# Designing an antibody Fv against a bacterial DUF1428 domain-containing protein

Target sequence: MAYYDFAVIPVRTSNLAAYRKMVKQGAAAWKRCGALEYVEAIGDGLTPGKRTSFPRSVKAKPDETVGVALLKFKNKAARNKAWKLIMKDPFMNQFDGKTMPFDGKRMFFGGFKPIGGF

Starting Fv, with each chain numbered sequentially: VH: EVQLQESGPSLVKPSQTLSLTCSVTGVSITKAILNWIRKFPGNKFEYMGYIYINGKINYNPSLKSRISFTRDTSKNQFYLKLNSVTTEDTATYYCAINILDIWGAGTTVTVSS VL: DVVMTQSPVSLPVSLGDQASISCRSSQSLLGFFGASGLHWFLQKPGQSPKLLIYKADNLDSGVPDRFSGSGSGTDFTFKISRVEAEDLGVYFCFQKRYSPRTFGGGTKLEIK

A model of the two together, with the target as the first chain:
Amino acid sequence: MAYYDFAVIPVRTSNLAAYRKMVKQGAAAWKRCGALEYVEAIGDGLTPGKRTSFPRSVKAKPDETVGVALLKFKNKAARNKAWKLIMKDPFMNQFDGKTMPFDGKRMFFGGFKPIGGF
Amino acid sequence: EVQLQESGPSLVKPSQTLSLTCSVTGVSITKAILNWIRKFPGNKFEYMGYIYINGKINYNPSLKSRISFTRDTSKNQFYLKLNSVTTEDTATYYCAINILDIWGAGTTVTVSS
Amino acid sequence: DVVMTQSPVSLPVSLGDQASISCRSSQSLLGFFGASGLHWFLQKPGQSPKLLIYKADNLDSGVPDRFSGSGSGTDFTFKISRVEAEDLGVYFCFQKRYSPRTFGGGTKLEIK
């Protein structure tokens, strides 16, 4: 049974070029680590919401947009293996004190079991 | 299987240049982070720096005036040069790849008159 | 430089004991996806260091599950649930979050 990870990421609009470059590097890395699909998308006209929303979920600032990421794996075992491998991959091991193009403290992510669809 | 092996002189005189080679089998050095580490007498390690997969280099700031790294992708080897050595550079020198998950056997270099 | 403080310096044990080693960094090692840039190595006499645990809590391939790591940010712990003779040697923590990357001073695990 396929297994999915989803993430919601605050991204400063001034950092979008650096973010896209990181996504290209990440796509190659996640493929090396056994991911079946990797998709990144940027919000388009997201509503601010009264109680909850994509912007509220990550406490997005006025100069930020929201990215969403999807990873698909063959099963949960493949997902767990991929996360171990990505943490050893050069992609995840290239920064010495450098800031990422997004705020890792406000982003969140997790694993999901599919329940339906095509 | 990935293997690394250091080679070079075991004895170097003060003020000379130390040159070491790391020979790599089982993986292309263009797909790995290439590291140099040394261990002093008394169990103290010093990380010397790395070559990233795109060829960018990061040196330990304490060594940057004396140290250089190069690699030869056709020979699958990478190299350390340390200029103007003193007795304080006496150590066992290791090469390693990526997150230091694979190390060479190490080569002991003594700096002495 | 980020200072890595390891304790104890020497840890005498009996076989079968639990062992616990502490590592503290002078700066937070938190990085990508909340992973801390802290690794644990063992060096046995006459051998090269061997990676045991990477990014605080990931066991490297082929490392027995009696080894574990925990902690985040600045305070990290390495544990052996039941010490075996092959576990004896010197353990080092290592940070790779900041340049220069730095090692702890080592903990010698030895028989009482």

All structures and effects described here are computed predictions of the binding interface, not measurements.

## Round 1: H:N98L and L:F33L

With H:N98L in the heavy chain and L:F33L in the light chain, the design scores far below the starting Fv. Originally, L:F33 in CDR-L1 lies against W83, M87, M92, M107 and F109 (target residues carry no prefix), while H:N98 in CDR-H3 only grazes P90. The model cannot place the mutant reliably, so there are no new contacts to compare. Removing a ring from such a hydrophobic patch is a plausible cause, but the two mutations cannot be separated. The starting Fv remains the parent sequence.

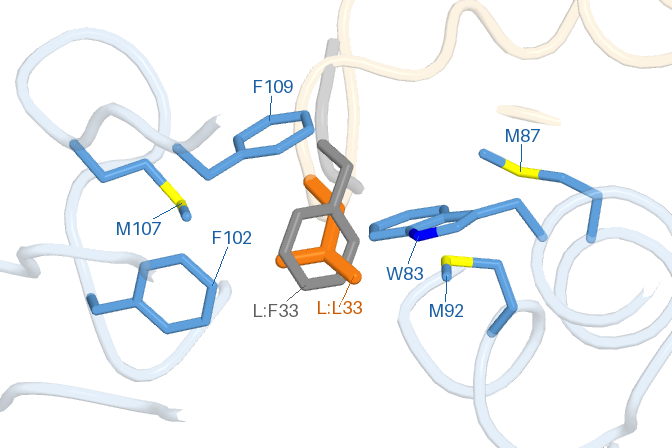
L:F33L near W83, M87, M92, M107 and F109, with the old side chain gray, the new one orange and target residues blue. Throughout, dashed lines are the polar contacts of just the one model drawn; the description keeps to bonds found in a majority of the models.

## Round 2: L:K96N and L:R97F

The modelled interface improves with L:K96N and L:R97F, both in CDR-L3. Asparagine preserves the lysine's hydrogen bond to N93 with a shorter, neutral side chain. Phenylalanine keeps the backbone hydrogen bond to G97 and adds packing against G97 and M100. Elsewhere, L:F32 gains M22 and F102, while L:R101 loses its salt bridge to D96. Extra nonpolar contact may outweigh that loss, though neither mutation can be credited alone. Both enter the parent sequence.

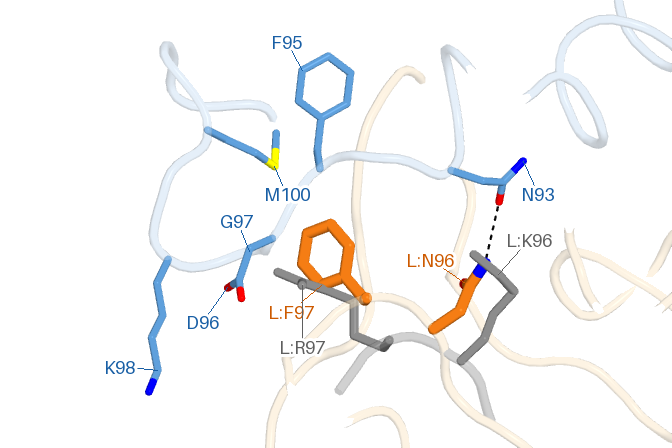
L:K96N and L:R97F beside N93 and the target loop from F95 to M100.

## Round 3: L:G31L and L:F33Y

Adding L:G31L and L:F33Y in CDR-L1 makes the design more likely to bind, by the model. Tyrosine retains the ring contacts with W83, M107 and F109, giving up M92 and reaching A7. Leucine brushes M92, F95 and G104, where glycine had no stable contact. L:K55 also gains a hydrogen bond to the M87 backbone, and L:F97 extends to F95 and D96. The benefit may come from the loops settling differently as a whole. Both mutations are carried forward.

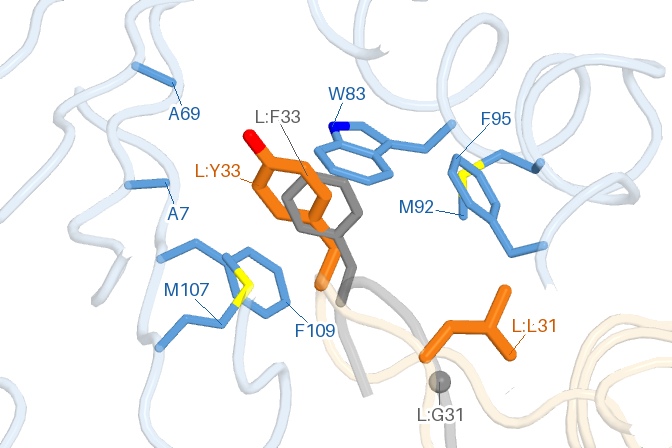
L:G31L and L:F33Y with A7, W83, M92, F95, M107 and F109.

## Round 4: H:K31V and L:K55V

The pair H:K31V and L:K55V is computed to be unfavorable. In CDR-L2, L:K55 hydrogen-bonds to N93 and the M87 backbone. Valine still touches M87 but has no side-chain donor, so both bonds disappear. Since H:31 only skims P90 with either residue, the missing lysine bonds are the likelier explanation. The parent sequence stays.

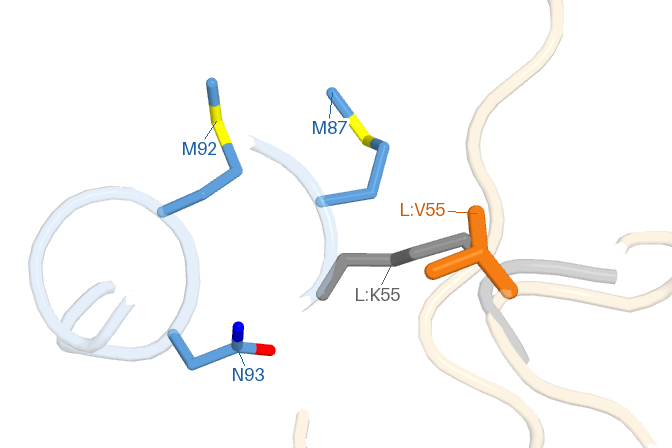
L:K55V next to M87, M92 and N93.

## Round 5: L:A35P and L:Y54S

With L:A35P and L:Y54S, the modelled interface deteriorates sharply. The framework residue L:Y54 rests against M87 and K88 and hydrogen-bonds to the K84 backbone, whereas the much shorter serine makes no lasting contact. Proline loses the alanine's contact with M87 and may also strain CDR-L1. H:Y52 loses its hydrogen bonds too, suggesting that the disturbance spreads across the interface. Neither mutation is kept.

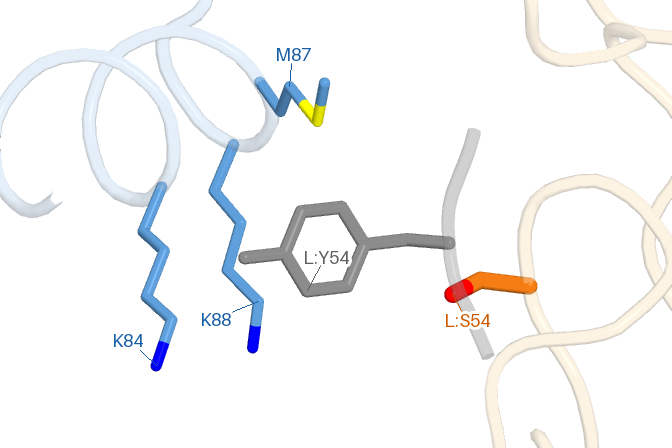
L:Y54S alongside K84, M87 and K88.

## Round 6: L:N58A and L:F97L

The design carrying L:N58A and L:F97L scores about level with the parent sequence. L:N58 in CDR-L2 has only glancing contact with K84 and M87, so alanine gives up little. Leucine at L:97 loses F95, D96 and M100 but keeps its contact and backbone hydrogen bond with G97. That bond may matter more than the ring does. The parent sequence is unchanged.

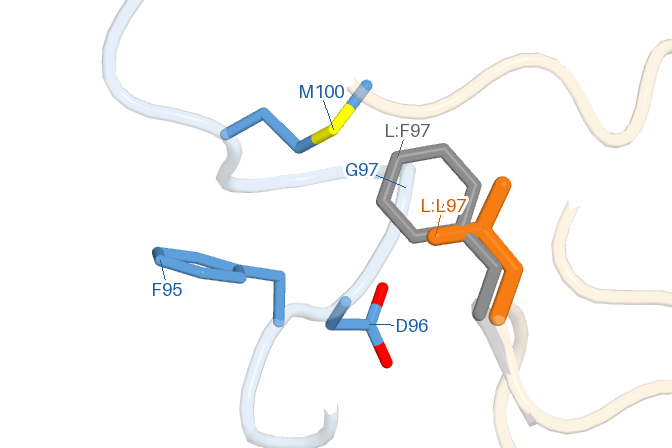
L:F97L with F95, D96, G97 and M100.

## Round 7: H:N98E and L:Y33M

Combining H:N98E with L:Y33M leaves the design less likely to bind, by the model. Methionine holds on to M107 and F109 but loses A7 and W83, and L:Y54 loses its bond to K84. Glutamate at H:98 stays at the margin of K88 and P90, forming no salt bridge. A flexible chain probably fills the L:33 site less well than a ring, although H:N98 changes here too, as it does in round 1. Both mutations are dropped.

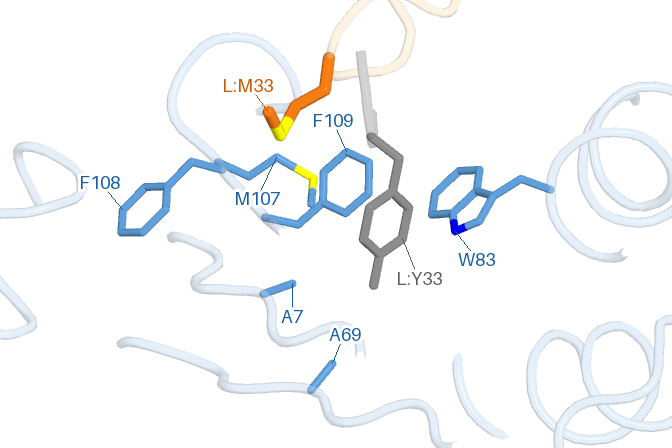
L:Y33M among A7, A69, W83, M107, F108 and F109.

## Round 8: H:Y52H and L:F32L

H:Y52H together with L:F32L scores below the parent sequence. In CDR-H2, histidine keeps the tyrosine's packing against P90 and Q94 and its bond to the P90 backbone, but not the hydrogen bond to Q94. Leucine at L:32 retains M92, F95 and F102 while losing M100 and M107. Each smaller side chain gives something up, so either could be responsible, and neither is retained.

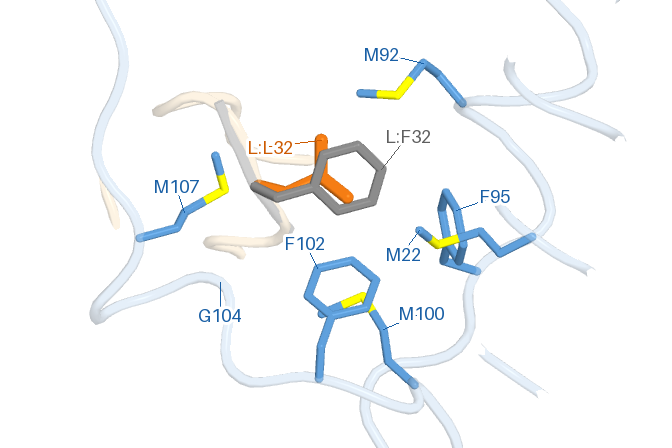
L:F32L with M92, F95, M100, F102 and M107.

## Round 9: L:A35F and L:F97R

The modelled interface is essentially no better or worse with L:A35F and L:F97R. Phenylalanine at L:35 adds W83 and M92 to the alanine's contact with M87. Arginine at L:97 trades ring packing for hydrogen bonds to the F95 and K98 backbones, keeping the backbone bond to G97. H:Y50 gains a bond to D96, while L:F32 loses M107 and L:Y33 loses A7. Gains and losses may cancel, and the parent sequence stands.

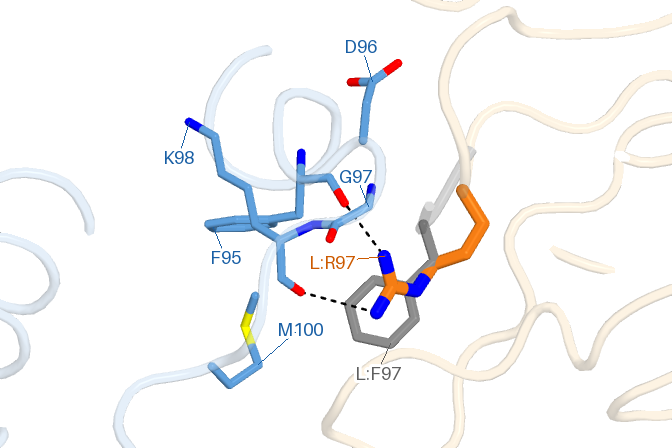
L:F97R beside F95, D96, G97, K98 and M100.

## Round 10: L:F32L and L:Y54Q

The model finds L:F32L with L:Y54Q strongly unfavorable. Leucine again loses M107, though this time it keeps M100. Glutamine at L:54 reaches K88 but reproduces neither the tyrosine's contact with M87 nor its bond to K84. The drop is larger than in round 8, which also contains L:F32L, hinting that a polar group without the ring is insufficient at L:54. The pair is discarded.

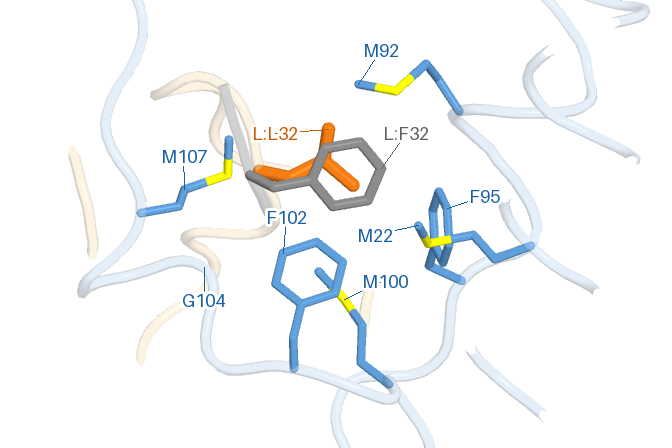
L:F32L near M22, M92, F95, M100, F102 and M107.

## Round 11: H:I53V and L:F97R

Pairing H:I53V with L:F97R makes little difference to the predicted interface. Valine in CDR-H2 meets P90 just as isoleucine does, and arginine again replaces ring packing with bonds to the F95 and K98 backbones. Phenylalanine, leucine and arginine at L:97 all preserve the backbone bond to G97, which may explain the tolerance. It also cautions against crediting round 2 to the phenylalanine alone. The parent sequence carries on.

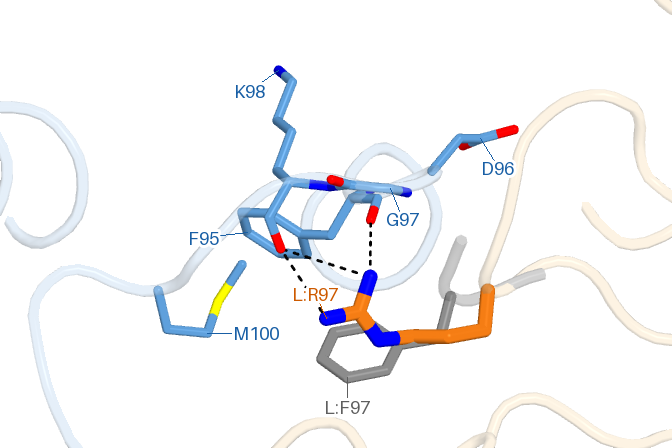
L:F97R against the target loop containing F95, G97 and K98.

## Round 12: H:I99Y and L:Y98S

After H:I99Y and L:Y98S, the design is much less likely to bind, by the model. Tyrosine in CDR-H3 keeps the isoleucine's contacts with K88 and N93 and adds a hydrogen bond to the N93 backbone. Serine in CDR-L3 gives up the tyrosine's packing against G97 and K98 and only grazes D96, while neighboring L:F97 loses F95 and D96. A loosened CDR-L3 could explain the result, but so could the extra bulk at H:99. Neither mutation goes forward.

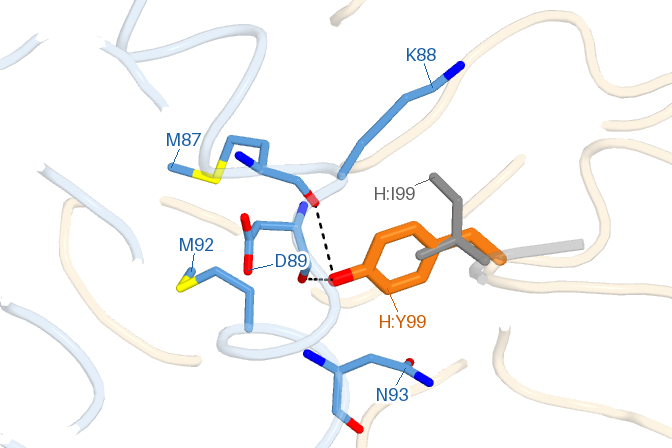
H:I99Y with M87, K88, D89, M92 and N93.

## Round 13: L:Y54S and L:L59G

The modelled interface deteriorates with L:Y54S and L:L59G. Serine loses M87 and the bond to K84, leaving only faint contact with K88. Glycine removes the slight contact that L:L59 in CDR-L2 makes with K84. This echoes rounds 5 and 10 and strengthens the case for tyrosine at L:54. The milder drop than in round 5 suggests that the accompanying mutation matters too. The parent sequence is retained.

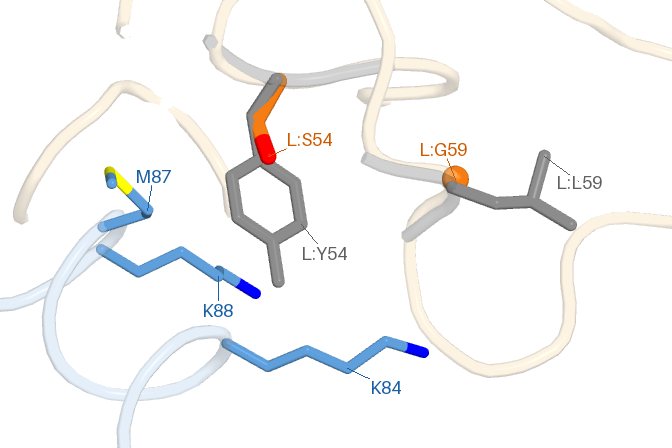
L:Y54S and L:L59G near K84, M87 and K88.

## Round 14: H:K56Q and H:D101E

H:K56Q with H:D101E is computed to be roughly neutral. Glutamine in CDR-H2 removes a positive charge close to K21, which should relieve repulsion. In CDR-H3, the longer glutamate still touches K88 but loses the aspartate's salt bridge. The effects may offset each other, or both may be small. The parent sequence stays as it is.

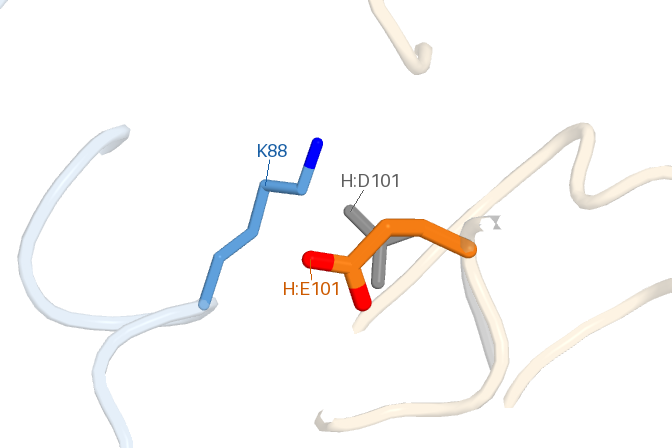
H:D101E beside K88.

## Round 15: H:Y50F and L:S28A

With H:Y50F and L:S28A, the design scores about the same as the parent sequence. Each mutation removes a hydroxyl from the edge of the interface. H:50 in CDR-H2 brushes Q94 with either ring, and L:28 in CDR-L1 loses only a marginal contact with K105. Neither hydroxyl appears important here, and neither mutation is adopted.

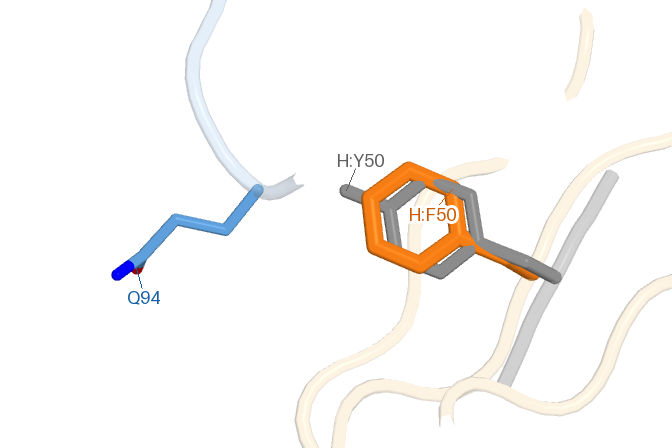
H:Y50F next to Q94.

## The final design

The best design comes from round 3 and carries L:G31L, L:F33Y, L:K96N and L:R97F. It scores far above the starting Fv, and its interface is predicted with confidence.

Final sequence: VH: EVQLQESGPSLVKPSQTLSLTCSVTGVSITKAILNWIRKFPGNKFEYMGYIYINGKINYNPSLKSRISFTRDTSKNQFYLKLNSVTTEDTATYYCAINILDIWGAGTTVTVSS VL: DVVMTQSPVSLPVSLGDQASISCRSSQSLLLFYGASGLHWFLQKPGQSPKLLIYKADNLDSGVPDRFSGSGSGTDFTFKISRVEAEDLGVYFCFQNFYSPRTFGGGTKLEIK

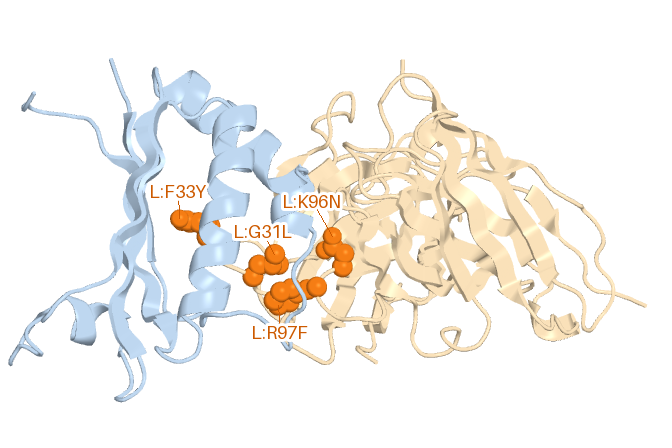
The final complex, with the target pale blue, the binder pale orange and side chains that differ from the start as orange spheres.

## What this target wants from a binder

The predictions favor aromatic rings at L:32 and L:33, covering the hydrophobic surface formed by W83, M92, F95, M100, F102, M107 and F109. Along the helical stretch from K84 to N93, they favor tyrosine at L:54 and a long hydrogen-bond donor such as lysine at L:55, with L:D60 and H:D101 pairing with K88.

Around P90, N93 and Q94, the preferred design places H:Y52, the aliphatic H:I33, H:I53 and H:I99, and a neutral hydrogen-bonding partner in L:N96. At the G97 loop, it combines L:Y98 with a backbone bond from L:97, whose side chain can vary. The peripheral positions H:50, L:28 and L:58 also tolerate the changes tried.

The predictions argue against replacing the rings at L:32, L:33, L:54, L:98 and H:52 with smaller or more flexible side chains, and against removing the donor at L:55. Because every round changes two residues, these preferences are inferences, best supported at L:54, where the loss recurs with different partner mutations.